# Reading the interface of a minibinder against a MarR family regulator

The starting design was a 93-residue minibinder, modelled with its strands and connecting loops lying across a mostly helical face of a DNA-binding MarR family transcriptional regulator from Actinomycetes.

Target sequence: MHQTDEAATQTAEAHVIPLREMLCLALHRASRAMTAQYRPLLAAHGITYPQYLVIALLHQEGTLTVGGVGDELGLESSTLSPLLSRLAERGLVTRTRSTDDERRVEVSLTAEGRELGEQLEVVPFQVCQATGLTPTQAREVVAQLSGLVDQLERAAAV

Starting design: SNAELKKIEDKKFDGIPARVAYFETEEYFIPISVFNSKNKKLLALLRVSRKSEPPGKRKKRSDYLEYPRSTPFKEIVEEMLKYVPEVIEKLNR

Modelled complex:
């Protein structure tokens, strides 16, 4: 009788985790803060952060399928298609049918896109300096976040 | 390790001054860029790409390190070259 009351009291302790201690909020705020650091640097080139990501990715990868771009950036086709169309309209990317499979579309930088990509190589370092992280510390954070993404994606595939 | 220095030039990336040493092997382009940083350090960027790929389709892999501002350019470049085999491995993965 009195044992049940004590057990219930002990298990009735608060189950609320403070919002700022939640991993999801920390990730959300970090992402917004990082994106905000890019904004003034990218404005000089008249491009948005998602456009920058596409340019930087293609600068490193050369050519990817549209699906490959979506996979690398974590973007759905409904978001990616208008983004690529805008970049193509500006003469920064080109889309061509794959020689290996004509049902696949490949994306690559134009000459103007490659020149912009080269100019933007310094931007990640400028943003990294604003974080106060060394390059080694930044790589460690990226590795941890990549592992988290991989684990969450495996869990979602069940 | 058998990379041959082809050119050194001073240039700007988005207005940021850098000195670039361009190395090559028979198979690879290996530019090493050293930038002044706002925190009074130097940032060194090593890139590797295959000569066999045309410019519009050329895949690149990179690594970067930070050095004290007083570190001579030649010393930075020599140290960065030690990472070339690892970056080539990433490129060919």
């Amino acid at each position: 009788m009195h044992q049940t009351d004590e057990a219930a009291t002990q298990t009735a302790e608060a189950h609320v985790i403070p919002l700022r201690e939640m991993l999801c909020l920390a990730l959300h705020r970090a992402s917004r803060a990082m994106t905000a650091q890019y904004r003034p640097l990218l404005a000089a080139h008249g491009i948005t952060y998602p456009q920058y990501l596409v340019i930087a990715l293609l600068h490193q990868e050369g050519t990817l399928t549209v699906g490959g771009v979506g996979d690398e950036l974590g973007l759905e086709s409904s978001t990616l298609s208008p983004l690529l169309s805008r970049l193509a309209e500006r003469g920064l990317v080109t889309r061509t049918r794959s020689t290996d499979d004509e049902r696949r579309v490949e994306v690559s930088l134009t000459a103007e896109g490659r020149e912009l990509g080269e100019q933007l190589e310094v931007v990640p370092f400028q943003v990294c300096q604003a974080t106060g992280l060394t390059p080694t510390q930044a790589r460690e954070v990226v590795a941890q976040l990549s592992g988290l993404v991989d684990q969450l994606e495996r869990a979602a595939a069940v | 390790s058998n990379a041959e220095l082809k050119k050194i030039e001073d240039k700007k990336f988005d207005g940021i001054p850098a000195r670039v040493a361009y190395f090559e092997t028979e198979e690879y382009f290996i530019p090493i860029s050293v930038f002044n940083s706002k925190n009074k350090k130097l940032l060194a960027l090593l890139r590797v790409s295959r000569k066999s790929e045309p410019p519009g389709k050329r895949k690149k892999r990179s690594d970067y390190l930070e050095y004290p501002r007083s570190t001579p350019f030649k010393e930075i470049v020599e140290e960065m070259l030690k990472y070339v085999p690892e970056v080539i491995e990433k490129l060919n993965r």

At the centre, binder residues Phe13, Ile16 and Phe35 gathered around the target's Val122, while Leu43, Leu45 and Tyr64 covered its Phe125. Around this hydrophobic patch, the binder's Lys11, Arg47, Arg61 and Asp63 formed salt bridges with the target's Glu118, Glu121, Glu61 and Arg139, respectively.

All structures and binding outcomes here were computed rather than measured. Each trial made one change to the running best and was compared with it.

## The rim around target His59, Glu121 and Pro135

For the Lys60Ser variant, predicted affinity fell relative to the starting design. In this binder loop, lysine had rested against the target's His59 and made hydrogen bonds to the backbones of His59 and Gln60. Serine kept the hydrogen bonds but lost the packing, and although binder Arg47 now leaned on His59, that apparently did not replace lysine's long side chain.

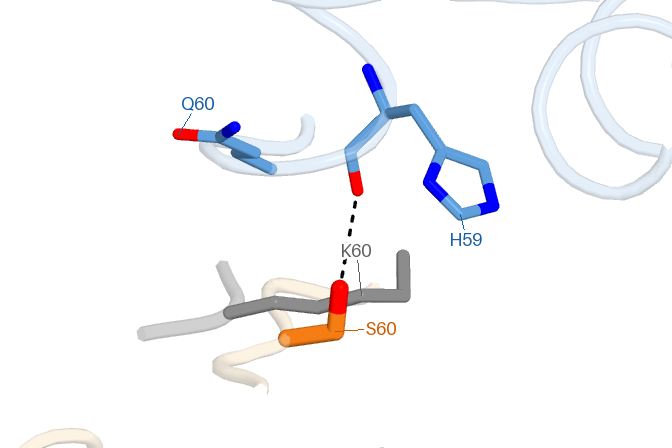
Lys60Ser, with the old side chain in gray, the new one in orange, and target residues His59 and Gln60 in blue. Each close-up shows one of several predicted models, with close polar atoms joined by dashes; only those that persist from model to model count as bonds in the text.

Arg47Val was predicted to leave the binder far less able to bind. From the fourth strand, arginine had both lain against the target's Glu121 and paired with its charge. Short, neutral valine cannot form that salt bridge, a likely cause, though the variant could not be placed reliably on the target.

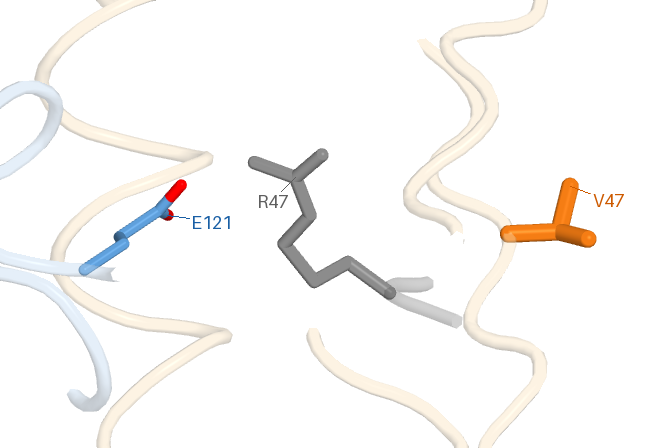
Arg47Val laid onto the earlier design's pose, beside target Glu121.

Glu66Leu hindered binding in the model. The glutamate, on the binder's fifth strand, had sat against the target's Pro135. Leucine might seem a natural partner for a proline ring, but the resulting pose was too uncertain for its contacts to explain the decline.

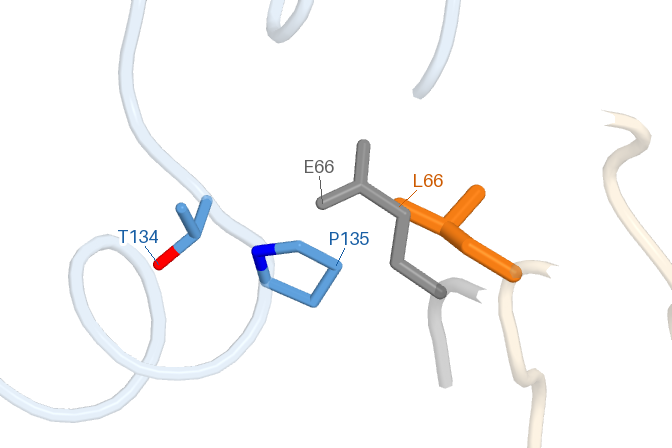
Glu66Leu with target Thr134 and Pro135.

Arg47Ile was expected to weaken binding greatly. As with valine, no dependable pose emerged. Isoleucine suits a strand and offers a little more bulk, but it too lacks the charge that had paired arginine with the target's Glu121.

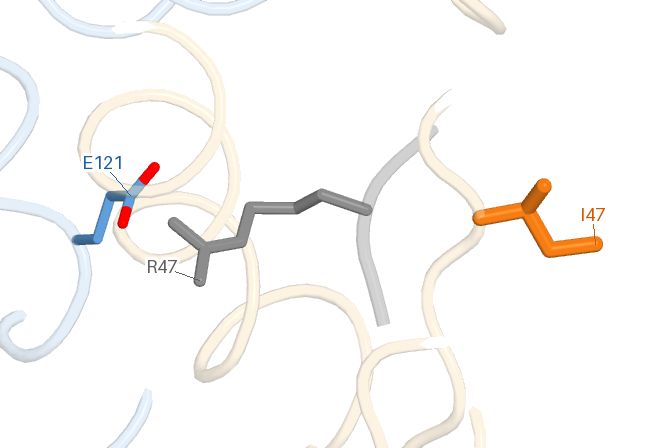
Arg47Ile superimposed on the earlier design's pose, with target Glu121.

## The loop facing target Glu61 and Thr63

As a result of Lys59Glu, predicted affinity dropped. The binder's loop lysine had lain alongside the target's Glu61, so the change probably brought two negative charges together. That remains an inference, since the variant's placement was uncertain.

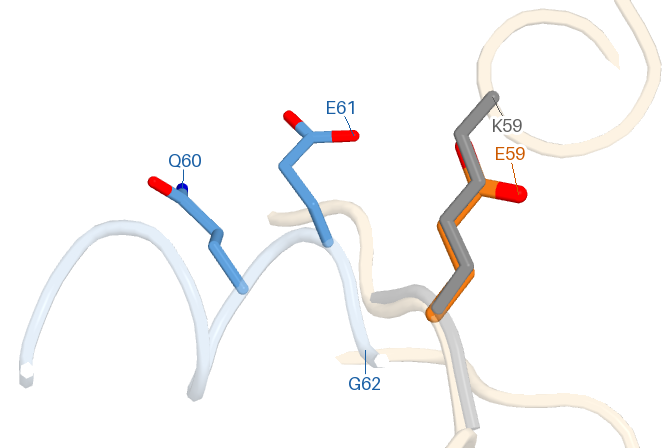
Lys59Glu with target Gln60, Glu61 and Gly62.

With Lys57Asp, modelled binding held about steady. Lysine, in the same loop, had only grazed the target's Glu61, Gly62, Thr63 and Glu106. Aspartate formed a hydrogen bond to Thr63, and binder Gly56 added a backbone bond to that residue. The new bonds brought no clear benefit, and the starting design remained the running best.

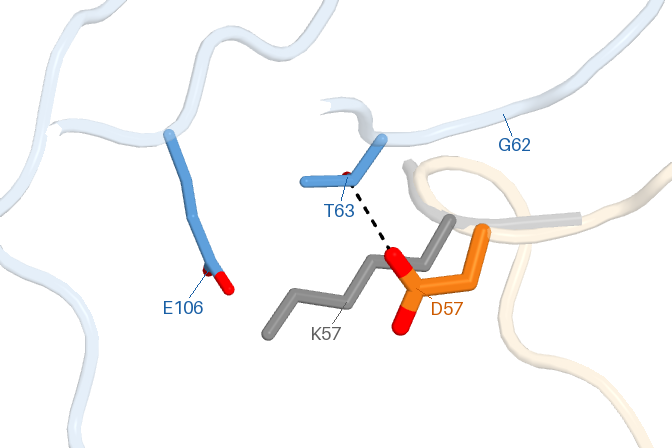
Lys57Asp near target Gly62, Thr63 and Glu106.

## Loops along the target helix from Gln119 to Gln129

For the Asp14Asn variant, predicted affinity rose sharply. Aspartate, in the loop after the binder's first strand, had made a hydrogen bond to the target's His45 and, through its backbone, another to Gln119. Asparagine kept both and added bonds to the target's Gln126 and the backbone of Leu41, plus a backbone-to-backbone bond with Gln119.

The two side chains are nearly the same size, but asparagine's amide can donate hydrogen bonds as well as accept them, which probably suited this polar site. Shedding a negative charge near a glutamate-rich helix may also have helped. The change was carried forward.

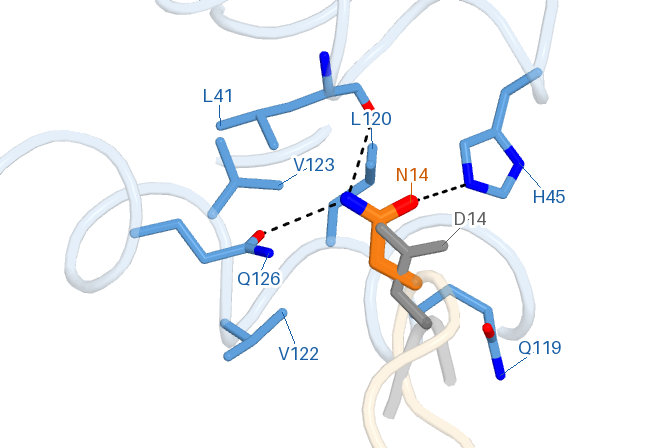
Asp14Asn among target Leu41, His45, Gln119, Val123 and Gln126.

Ser37Leu was predicted to leave the binder better able to bind. This loop serine had formed a hydrogen bond with the target's Gln129, whereas leucine only brushed Val122, Phe125, Gln126 and Gln129. Elsewhere, binder Ile16 settled against target Gln126, and binder Asn39 against target Gln129. The benefit may therefore have been indirect, coming from a closer fit of the neighbours. Asp14Asn/Ser37Leu became the running best.

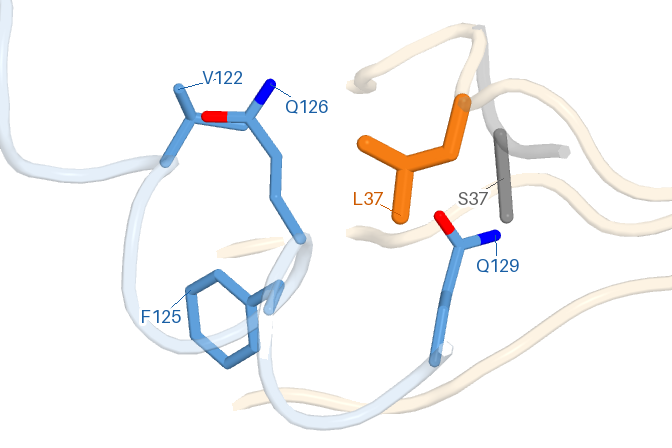
Ser37Leu facing target Val122, Phe125, Gln126 and Gln129.

## Around target Phe125

Leu43Ile was roughly neutral for computed binding. Either isomer, on the binder's fourth strand, rested on the target's Phe125. Binder Phe35 gained contact with that ring, while the salt bridge between binder Asp63 and target Arg139 disappeared, and these effects may have offset each other. Leucine stayed.

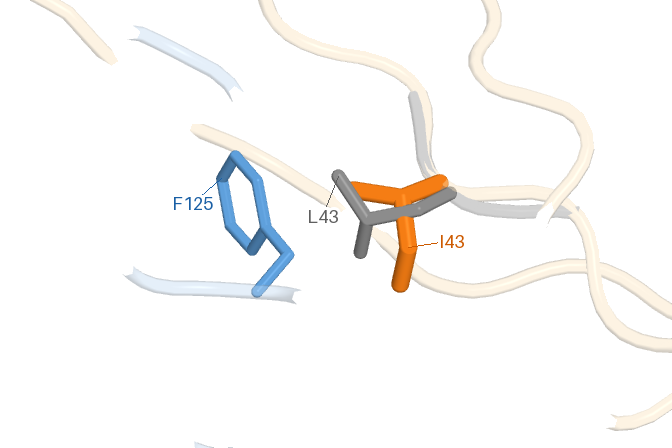
Leu43Ile beside target Phe125.

Leu37Met was expected to leave binding much as it was. The flexible methionine pressed against the target's Val122, Phe125, Gln126 and Gln129, which leucine had only skimmed, but binder Asn14 lost its backbone-to-backbone bond with target Gln119. Fuller contact here brought no evident net gain, so the change was not kept.

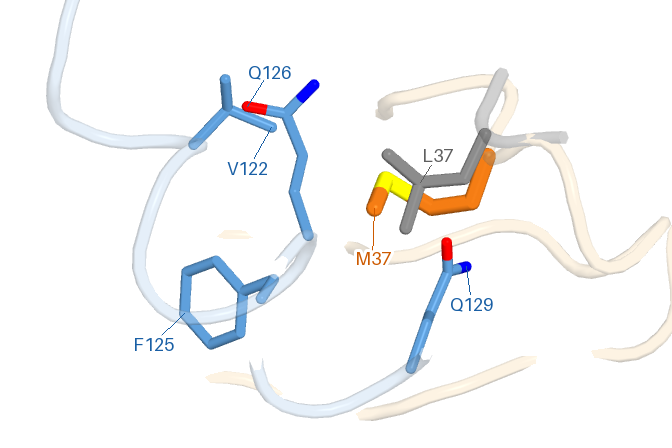
Leu37Met with target Val122, Phe125, Gln126 and Gln129.

Tyr64Ala cost the binder predicted affinity. From the fifth strand, the tyrosine had spanned the target's Phe125, Pro135 and Arg139. Alanine reached only Phe125, and binder Asn14 also lost its hydrogen bond to target Gln126. A large side chain seems useful for covering this stretch of surface.

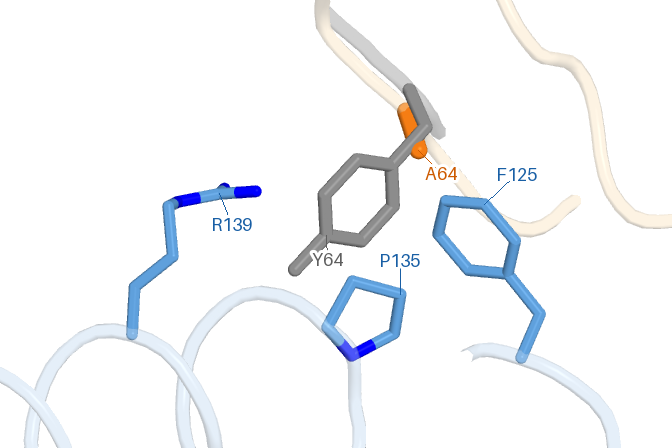
Tyr64Ala with target Phe125, Pro135 and Arg139.

With Arg47Tyr, modelled binding deteriorated sharply versus the running best. Tyrosine still lay against the target's Glu121 but made no salt bridge. Binder Ile16 and Asn39 also lost their packing with target Gln126 and Gln129, and binder Gly56 its bond to target Thr63. Together with the valine and isoleucine results, this suggests that bulk cannot stand in for arginine's charge.

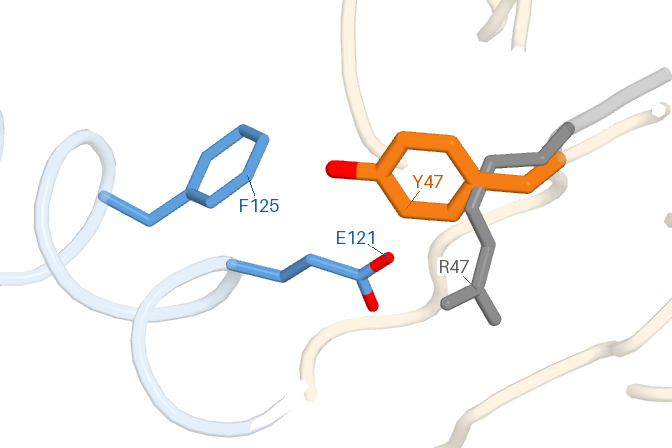
Arg47Tyr beside target Glu121 and Phe125.

## The binder's long loop and first strand

For the Arg58Ile variant, predicted affinity fell. Both residues made only glancing contact with the target's His59, Gln60, Glu61 and Gly62, so direct contacts do not explain the result. Binder Pro55 did slip off target Arg114, which may point to a shift in the loop.

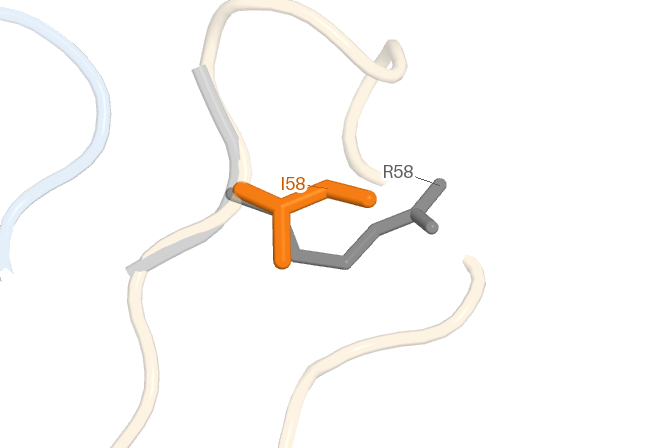
Arg58Ile, with no target residue near enough to be drawn.

Lys12Ala was predicted to leave the binder about as able to bind as before. This first-strand position formed a hydrogen bond to the target's Gln119 through its backbone, and alanine did the same, probably explaining why the side chain mattered little. The running best was unchanged.

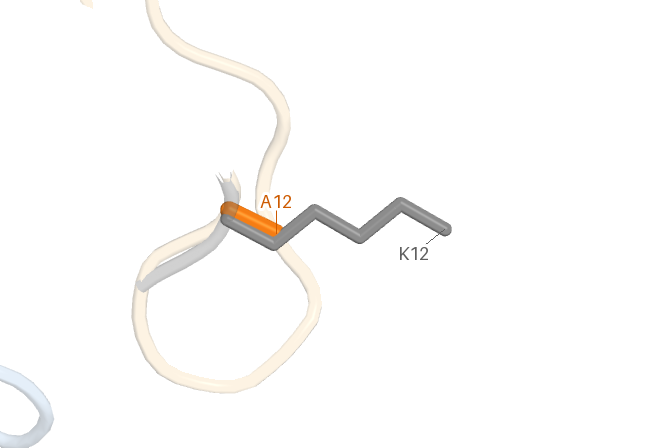
Lys12Ala, with no target residue within drawing distance.

Pro55Gln was essentially neutral in the model. Glutamine took over the loop proline's contact with the target's Arg114, although binder Gly56 lost its backbone bond to target Thr63. Proline's rigid ring therefore seemed dispensable, but the change was not carried forward.

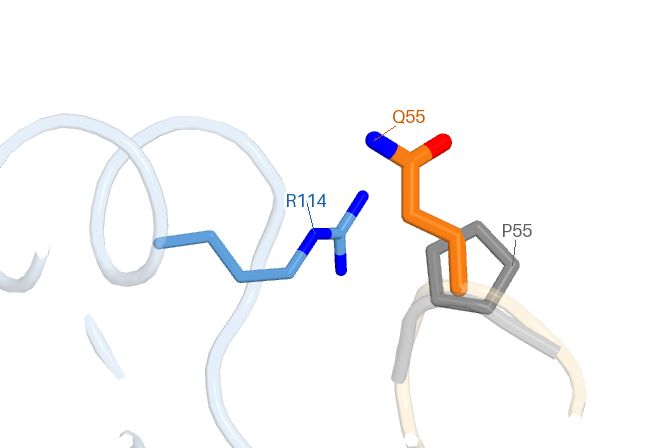
Pro55Gln next to target Arg114.

Lys59Gln was expected to leave binding about level. Glutamine preserved the loop's packing against the target's Glu61 and added a hydrogen bond to it, without displacing the running best. Set beside Lys59Glu, this suggests that avoiding a negative charge here mattered more than supplying a positive one.

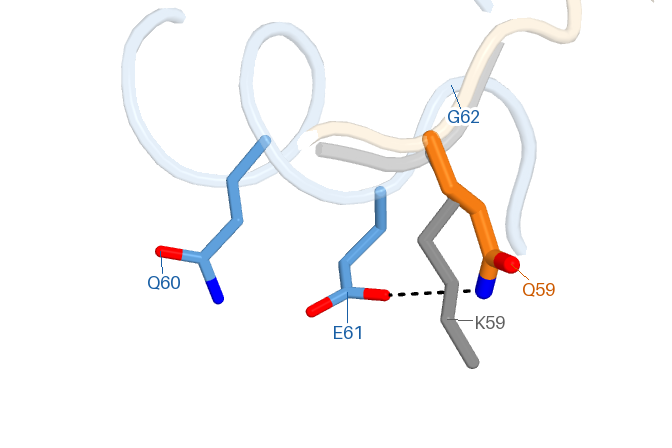
Lys59Gln with target Gln60, Glu61 and Gly62.

## The whole interface

The best design in the series was Asp14Asn/Ser37Leu, predicted to bind far better than the start, with a confidently modelled interface.

Final design: SNAELKKIEDKKFNGIPARVAYFETEEYFIPISVFNLKNKKLLALLRVSRKSEPPGKRKKRSDYLEYPRSTPFKEIVEEMLKYVPEVIEKLNR

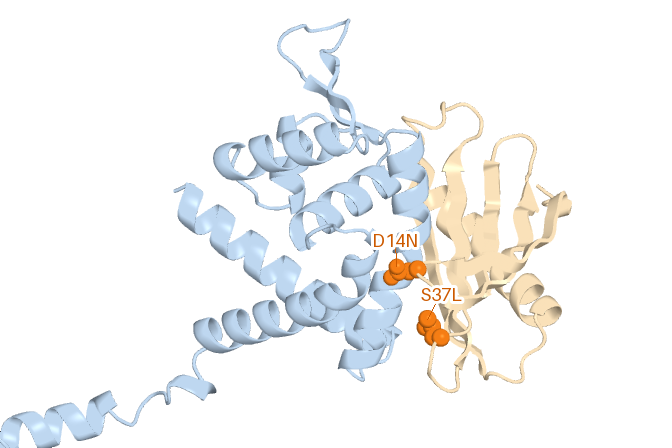
The final complex, with the target in pale blue, the binder in pale orange, and the Asp14Asn/Ser37Leu side chains as orange spheres.

The predictions favor a binder that covers the target's Val122 and Phe125 with hydrophobic side chains and surrounds them with well-matched polar partners. Binder Phe13, Ile16, Phe35, Leu43, Leu45 and Tyr64 supplied that cover, though only two were varied: position 43 accepted either leucine or isoleucine, and position 64 preferred tyrosine's broad ring to alanine.

The strongest preferences were for arginine at binder position 47, opposite target Glu121, and for asparagine's neutral amide at binder position 14, among the target's Leu41, His45, Gln119 and Gln126. At binder position 37, the predictions favor a hydrophobic residue, with leucine and methionine about equal. Binder positions 12, 55 and 57 each tolerated the one substitute tried.

Above all, the predictions argue against replacing binder Arg47 with an uncharged, hydrophobic side chain. They also disfavor aspartate at binder position 14, glutamate at 59, shortening Lys60 or Tyr64, and swapping the charged Arg58 or Glu66 for branched hydrophobic residues.